Target, a PadR family transcriptional regulator from Bacteroidota (the sequence may be one domain of it): MGNSENTEKPEGGVERAATAQAQMRKGVLELCILSILSQGDAYPTEIIDKLKDTKLVVVEGTLYPLLTRLKNTGLLGYRWEESTSGPPRKYYKLTEIGAQYLKELQLSWTELVDAVNKTIEKGKNNI
Binder, a nanobody, as the starting template: QVQLQESGGGLVQPGGSLRLSCAASGSISDYADVGWYRQAPGKQREPVAISEYGDDPDYAEPVKGRFTISRDNAQNKVYLQMNSLKPEDTAVYYCWLRKFSSEDASWGQGTQVTVSS

This is the structural model for those sequences.
Amino acid sequence: MGNSENTEKPEGGVERAATAQAQMRKGVLELCILSILSQGDAYPTEIIDKLKDTKLVVVEGTLYPLLTRLKNTGLLGYRWEESTSGPPRKYYKLTEIGAQYLKELQLSWTELVDAVNKTIEKGKNNI
Amino acid sequence: QVQLQESGGGLVQPGGSLRLSCAASGSISDYADVGWYRQAPGKQREPVAISEYGDDPDYAEPVKGRFTISRDNAQNKVYLQMNSLKPEDTAVYYCWLRKFSSEDASWGQGTQVTVSS
Repeated sequence: MGNSENTEKPEGGVERAATAQAQMRKGVLELCILSILSQGDAYPTEIIDKLKDTKLVVVEGTLYPLLTRLKNTGLLGYRWEESTSGPPRKYYKLTEIGAQYLKELQLSWTELVDAVNKTIEKGKNNI
Repeated sequence: QVQLQESGGGLVQPGGSLRLSCAASGSISDYADVGWYRQAPGKQREPVAISEYGDDPDYAEPVKGRFTISRDNAQNKVYLQMNSLKPEDTAVYYCWLRKFSSEDASWGQGTQVTVSS
């Protein structure tokens, strides 16, 4: 009869919120990377630096496979940049197909944000 | 900063094979990128193979299909398998490692490969 009070507690609200935040960030990271590259070609280190400016911390284990996927699907191009002081680096650029996809993603993001914000505002009135 | 030492070079006949090894003085797990350069006498240093984390290796056109780069993080080693060697592959071969966030790389001392009859 008392299983509602004796059941194992779920993961704490802070831990669940951190997991949910990570999932939301993954969903927008592609949009952010494409947006950065629409402003100019970049090395991966420059992409990371620009993401840090917006508090979207990305580790190399996440960024490199994502750049590879975007390249393999035709959204990004790259060249090896020759260096006099070190090994060559991939210098990424947005392709024409990538720029078109970015425009579609930006519209989708705006619609999603508007919908979410309206939902959240209605909930605040009830709590 | 790790120190790197190449080995496995030497004299080999055309059509032969060599496996170069690059031993690091410490852990290479934090190094996202690994590669090999070569420099023939009187020529500029040129890239041979590059392996970036999360991507397939990339090879210079003259070595595609003949050379294979790999790494073993547990043994702190990087390898270059060189098959179907040609006289134009004669060079000093250097390995390098680079951390994702670094502009600088750690470089090896080089190992001589000579392909001659």

Residues are numbered sequentially along each chain as shown, not by an antibody scheme. PadR proteins are typically DNA-binding repressors with a winged-helix fold.

The site on the target has three parts. Helices supply Pro44, Thr45, Glu46, Asp49, Tyr64 and Lys71. Strands supply Gly77, Tyr78, Trp80, Arg89, Lys90, Tyr91 and Tyr92. Loops supply Tyr43 and the stretch Ser85, Gly86, Pro87 and Pro88. It is a surface rich in aromatic rings and prolines, with positive charge at Lys71, Arg89 and Lys90 and negative charge at Glu46 and Asp49. The binder meets it mainly through CDR2 (around residues 50 to 58) and CDR3 (around 96 to 105). Every structure and every outcome below is computed, not measured, and any of them may be mistaken.

Problem: The first variant carries p.Tyr53Thr + p.Asp55Leu, both in CDR2. In the template, Tyr53 rests against the target's Gly61, Tyr64 and Pro65, while Asp55 touches Thr68 and forms salt bridges with Lys71 and Lys90. What happens when both side chains change?

Solution: The modelled interaction gets much weaker, and the template stays as it is. The model finds no dependable placement for the variant, so there are no new contacts to read. Leucine cannot pair with the lysines' charge and threonine is smaller than tyrosine; either may contribute, but the pair cannot be separated here.

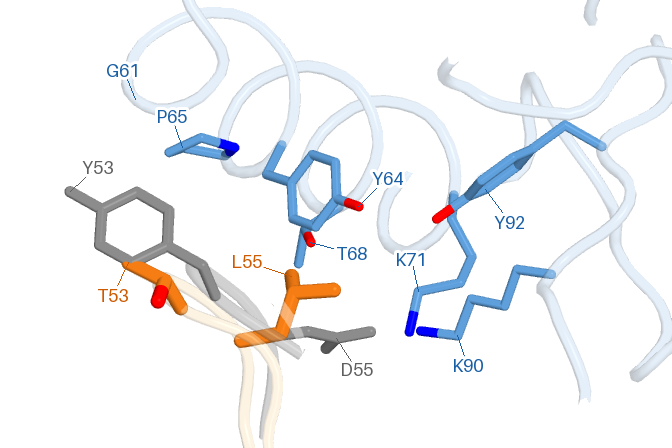
Close-up of p.Tyr53Thr and p.Asp55Leu, with the variant laid onto the template's pose: old side chains gray, new ones orange, and the target's Gly61, Tyr64, Pro65, Thr68, Lys71, Lys90 and Tyr92 blue. Each close-up shows one of several predicted models, with close polar atoms joined by dashes; the discussion ignores those that don't recur across predictions.

Problem: Now take p.Glu52Gln + p.Asp55Trp, again in CDR2. Glu52 lies against the target's Trp80 and Lys90 and forms a salt bridge with Lys90. Asp55 has the contacts described above. Two acids leave a lysine-rich area; does the variant suffer?

Solution: It does not. The modelled interaction gets stronger, and this variant becomes the template. The pose shifts. Trp55 now lies against the target's Lys71, Tyr78, Lys90 and Tyr92, and Gln52 hydrogen-bonds to the backbone of Lys90. The binder's Asp58 gains a salt bridge with Lys90. A likely reason is that tryptophan's broad aromatic surface suits these neighbours, though the two mutations are not tested apart.

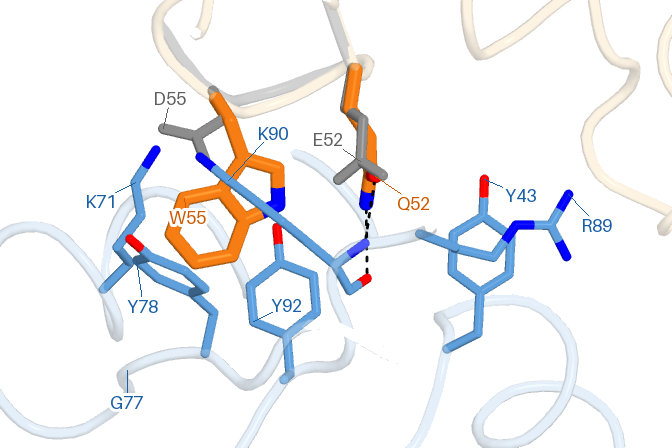
Close-up of p.Glu52Gln and p.Asp55Trp, with the old binder laid onto the new pose and the target's Tyr43, Lys71, Gly77, Tyr78, Arg89, Lys90 and Tyr92 drawn.

Problem: The next variant is p.Gln52Trp + p.Gly54Gln. Gln52 holds the backbone of the target's Lys90, and Gly54, which has no side chain, makes a hydrogen bond to Lys71 through its own backbone. Can this part of CDR2 take two larger residues?

Solution: The prediction says no: the modelled interaction gets much weaker, and the template is kept. Again no trustworthy pose emerges. Added bulk at two nearby positions may be hard to fit, but which mutation does the harm is unknown.

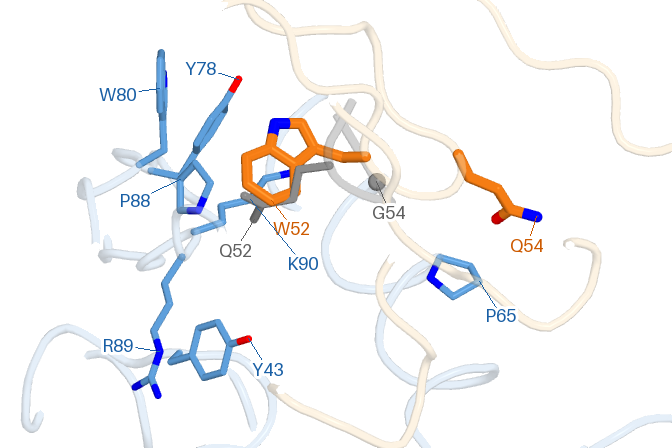
Close-up of p.Gln52Trp and p.Gly54Gln, with the target's Tyr43, Pro65, Tyr78, Trp80, Pro88, Arg89 and Lys90 drawn.

Problem: Consider p.Ser102Asp in CDR3. Ser102 touches the target only through its backbone, which hydrogen-bonds to Arg89. What does a negative side chain do here?

Solution: The modelled interaction gets stronger, and Asp102 joins the template. Yet the recorded contact is the same backbone hydrogen bond to Arg89, with no new one from the side chain. The contacts therefore do not explain the gain.

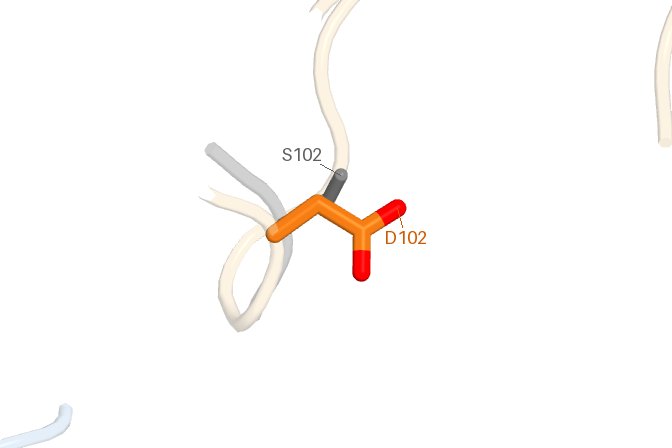
Close-up of p.Ser102Asp, where no target residue is close enough to be drawn.

Problem: This variant combines p.Ala32Thr in CDR1 with p.Phe100Tyr in CDR3. Ala32 only grazes the target's Tyr43, and Phe100 lies against Thr45 and Tyr64. Both mutations add a hydroxyl group. Do the extra polar groups pay off?

Solution: They do not, although the contact list looks richer. The modelled interaction gets much weaker, and the template is unchanged. Thr32 hydrogen-bonds to Tyr43. Tyr100 reaches Tyr43, Thr45 and Glu46, hydrogen-bonds to Asp49, and makes a backbone hydrogen bond to Arg89. These gains do not account for the drop, a reminder that more contacts need not mean a better predicted interface.

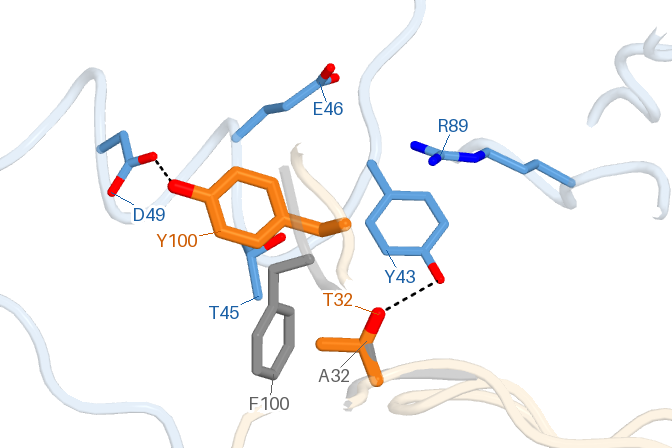
Close-up of p.Ala32Thr and p.Phe100Tyr, with the old binder laid onto the new pose and the target's Tyr43, Thr45, Glu46, Asp49 and Arg89 drawn.

Problem: What does p.Phe100Tyr do by itself, starting from the same Phe100 contacts with Thr45 and Tyr64?

Solution: On its own it still costs something: the modelled interaction gets weaker, and Phe100 remains in the template. Tyr100 now lies against the target's Glu60 and no longer meets Thr45 or Tyr64. Perhaps the more polar ring fits this spot less well than plain phenylalanine.

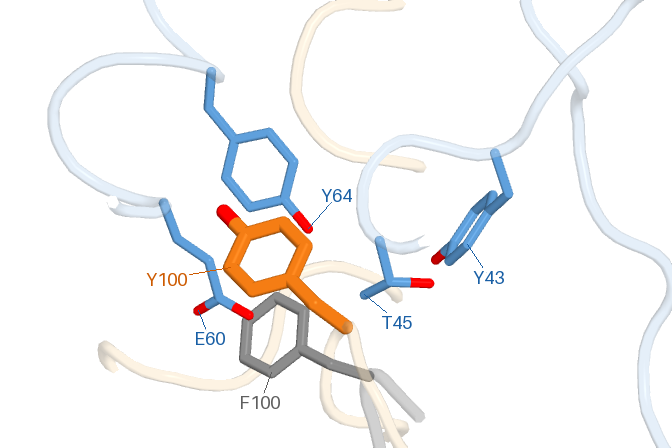
Close-up of p.Phe100Tyr, with the target's Tyr43, Thr45, Glu60 and Tyr64 drawn.

Problem: p.Ala32Thr returns, this time with p.Ser101Arg in CDR3. Ala32 makes slight contact with the target's Tyr43, and Ser101 makes slight contact with Thr45. How does this pairing fare?

Solution: The modelled interaction gets stronger, and both mutations enter the template. Arg101 forms a salt bridge with the target's Asp49, and Thr32 rests on Thr45. Around them, Trp55 adds Pro44, and Gly54's backbone hydrogen bond moves from Lys71 to Tyr92. The binder's Asp33 trades a salt bridge with Arg89 for contact with Tyr43, and Lys99 loses its backbone hydrogen bond to Arg89. Opposite charges at Arg101 and Asp49 are a plausible source of the gain, but Thr32's share is not isolated.

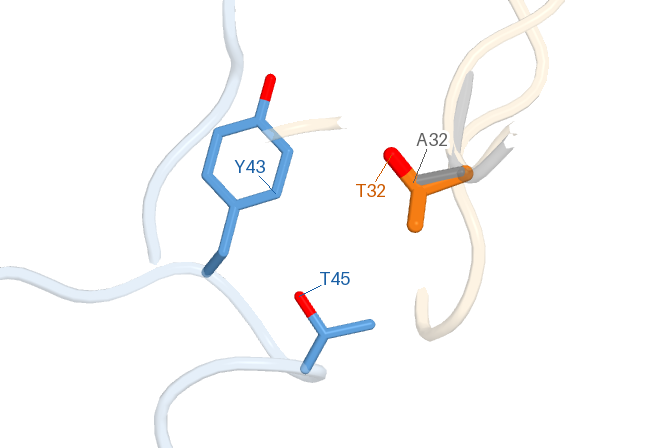
Close-up of p.Ala32Thr, with the old binder laid onto the new pose and the target's Tyr43 and Thr45 drawn.

Problem: In p.Asp102Gln, the CDR3 aspartate gives way to a neutral residue of similar polarity. Asp102's only listed contact is its backbone hydrogen bond to the target's Arg89. Does the charge matter?

Solution: Apparently little. The modelled interaction stays about the same, so the template keeps Asp102. Gln102 makes the same backbone hydrogen bond, which suggests that a negative charge is not essential at this position.

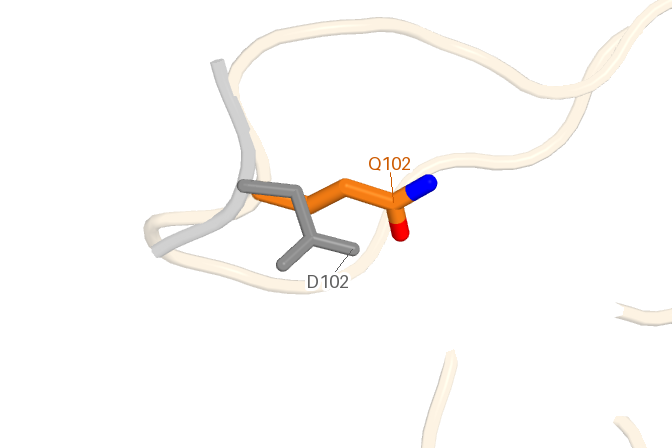
Close-up of p.Asp102Gln, where no target residue is close enough to be drawn.

Problem: Take p.Asp58Trp in CDR2. Asp58 touches the target's Trp80 and forms a salt bridge with Lys90. Could another aromatic residue do better against Trp80?

Solution: Not in this prediction; the modelled interaction gets weaker, and Asp58 stays. Trp58 still lies against Trp80, and the binder's Ile50 gains Pro88, but the salt bridge with Lys90 is gone. Losing that charge pair is the likely cost.

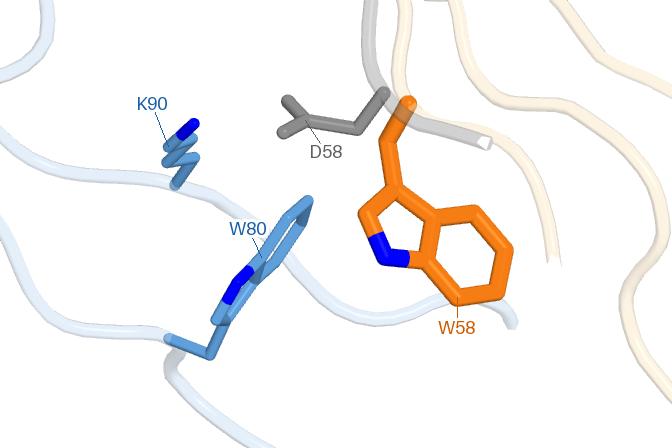
Close-up of p.Asp58Trp, with the target's Trp80 and Lys90 drawn.

Problem: Two CDR3 positions change in p.Trp96Val + p.Arg101Tyr. Trp96 rests on the target's Pro87, and Arg101 holds Asp49 by a salt bridge. Are smaller or uncharged replacements good enough?

Solution: The modelled interaction gets weaker, and the template is retained. Val96 still meets Pro87, and Tyr101 hydrogen-bonds to Asp49. Elsewhere the changes are mixed: Asp33 regains its salt bridge with Arg89 and Arg98 hydrogen-bonds to Ser83, while Ile50 swaps Trp80 for Pro88 and Gln52 no longer lies against Lys90. A smaller residue at 96 and the lost charge at 101 may both count, but they are not separated.

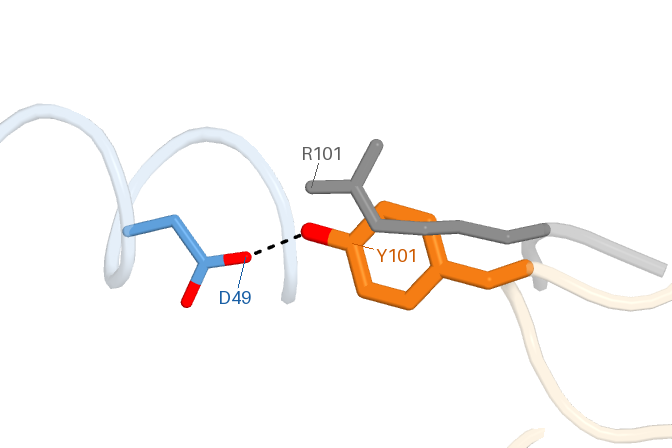
Close-up of p.Arg101Tyr, with the target's Asp49 drawn.

Problem: Here CDR2 receives two tryptophans, p.Gln52Trp + p.Tyr53Trp. Gln52 contacts Lys90 and hydrogen-bonds to its backbone; Tyr53 lies against the target's Tyr64. Do large aromatics help?

Solution: The modelled interaction gets weaker, and the template stands. Trp52 gains wide contact with Trp80, Pro88, Arg89 and Lys90, plus a hydrogen bond to the backbone of Pro88. Trp53, however, meets Glu60 instead of Tyr64, and Trp55 loses Pro44 and Tyr91. The extra bulk possibly disturbs its neighbours, at a cost the new contacts do not cover.

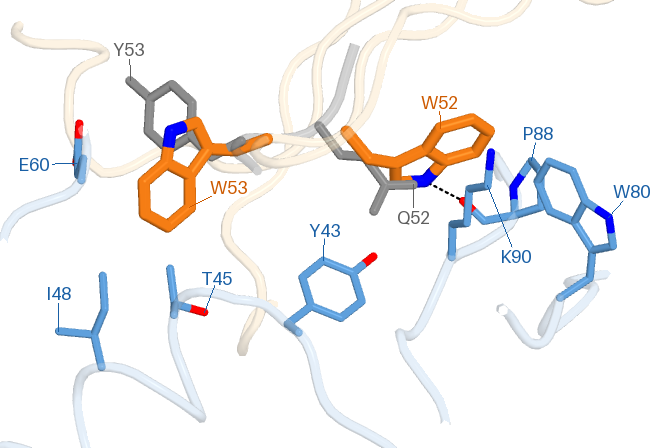
Close-up of p.Gln52Trp and p.Tyr53Trp, with the target's Tyr43, Thr45, Ile48, Glu60, Trp80, Pro88 and Lys90 drawn.

Problem: Two prolines come in with p.Gly54Pro + p.Asp104Pro, one in CDR2 and one in CDR3. Gly54 makes a backbone hydrogen bond to the target's Tyr92, and Asp104 has only marginal contact with Ser85. Will the loops accept them?

Solution: The modelled interaction gets much weaker, and neither proline is carried forward. Pro54 touches Pro44 and Tyr64 but loses the hydrogen bond to Tyr92, and Pro104 makes no lasting contact. Trp55 also loses Pro44, Tyr91 and its hydrogen bond to the backbone of Lys90. Proline is bulkier and more rigid than glycine, which may upset CDR2, though Pro104 could share the blame.

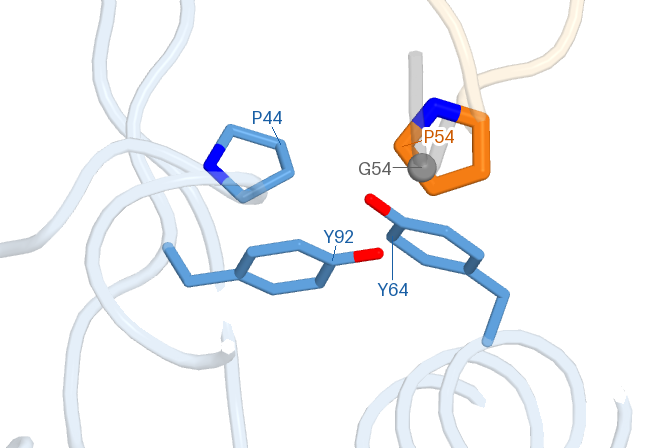
Close-up of p.Gly54Pro, with the target's Pro44, Tyr64 and Tyr92 drawn.

Problem: The next variant trims CDR2 with p.Tyr53Gly + p.Asp58Asn. Tyr53 lies against the target's Tyr64; Asp58 touches Trp80 and pairs with Lys90. How much do these side chains matter?

Solution: Together, a great deal: the modelled interaction gets much weaker, and the template remains. No reliable pose is available to show how. Glycine removes an aromatic side chain and asparagine removes a negative charge, so either loss could contribute.

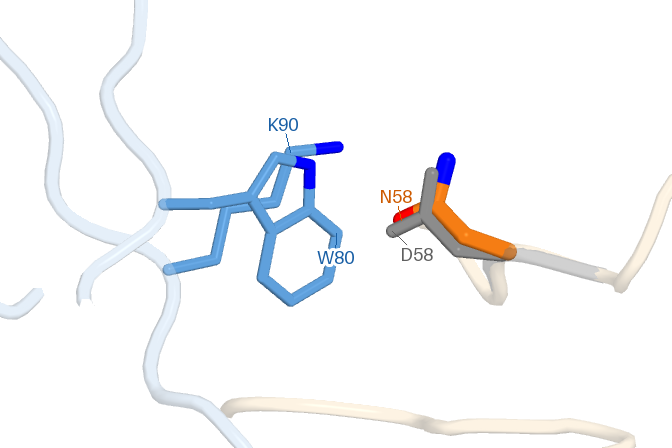
Close-up of p.Asp58Asn, with the variant laid onto the template's pose and the target's Trp80 and Lys90 drawn.

Problem: p.Arg98His changes a central CDR3 residue. Arg98 hydrogen-bonds to the backbone of the target's Pro87 and Pro88 and lies against Pro87 and Arg89, although its positive charge sits close to that of Arg89. Does easing this like-charge clash help?

Solution: It does not; the modelled interaction gets much weaker, and Arg98 is kept. The model gives no confident placement. Histidine is shorter than arginine and may fail to replace its hydrogen bonds, which would then be worth more than the clash costs.

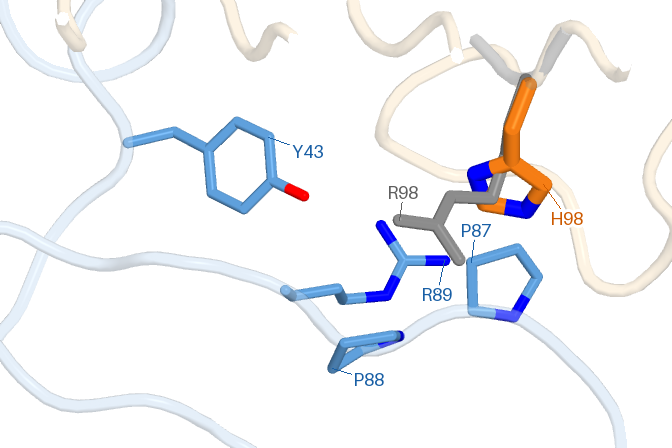
Close-up of p.Arg98His, with the variant laid onto the template's pose and the target's Tyr43, Pro87, Pro88 and Arg89 drawn.

Problem: Finally for Gly54, consider p.Gly54Phe alone. The glycine's backbone hydrogen bond to the target's Tyr92 is its only listed contact. Can an aromatic side chain add to it?

Solution: It adds contacts but not predicted strength: the modelled interaction gets weaker, and Gly54 stays. Phe54 keeps the hydrogen bond and reaches Pro44, Ile48, Glu60 and Tyr64, and Asp56 hydrogen-bonds to Tyr64. Tyr53, though, loses Tyr64. The large ring probably crowds its neighbour.

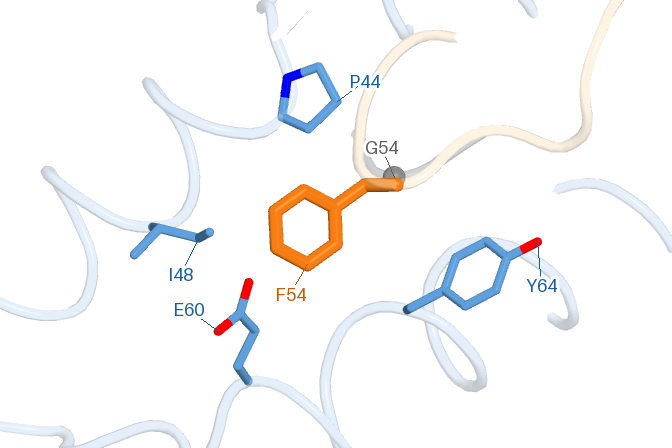
Close-up of p.Gly54Phe, with the target's Pro44, Ile48, Glu60 and Tyr64 drawn.

The best design overall is therefore the variant that brought in Thr32 and Arg101, which also carries Gln52, Trp55 and Asp102. Its modelled interaction is much stronger than that of the starting binder, with moderate confidence in the predicted interface. Its sequence: QVQLQESGGGLVQPGGSLRLSCAASGSISDYTDVGWYRQAPGKQREPVAISQYGWDPDYAEPVKGRFTISRDNAQNKVYLQMNSLKPEDTAVYYCWLRKFRDEDASWGQGTQVTVSS

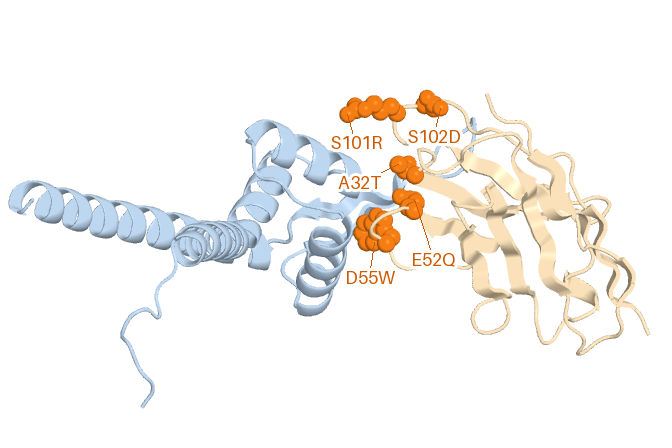
The whole complex of the best design, with the target pale blue, the binder pale orange, and the side chains that differ from the start shown as orange spheres.

What does this target want from a binder? In CDR2, the predictions favor a broad aromatic residue at 55, set among Pro44, Lys71, Tyr78 and the strand from Lys90 to Tyr92. They favor an acid at 58 to pair with Lys90, and a modest polar residue at 52 to hold that lysine's backbone. Position 54 is best left as glycine, since glutamine, proline and phenylalanine all came out weaker, the last of them when tested alone. Tyrosine seems to suit 53: threonine, tryptophan and glycine all did worse, but always beside a second mutation.

In CDR3, arginine at 98 is strongly favored for the proline loop, and phenylalanine is preferred to tyrosine at 100. Arginine at 101 can pair with Asp49, and tryptophan at 96 covers Pro87, though the evidence for both comes from paired mutations. Position 102 accepts aspartate or glutamine equally well. In CDR1, threonine at 32 appears in both a much weaker and a stronger variant, so its own effect stays open.

The predictions advise against bulk or rigidity at 54, against giving up the acid at 58, and against judging a mutation by its number of contacts alone. Several variants gained contacts and still came out weaker.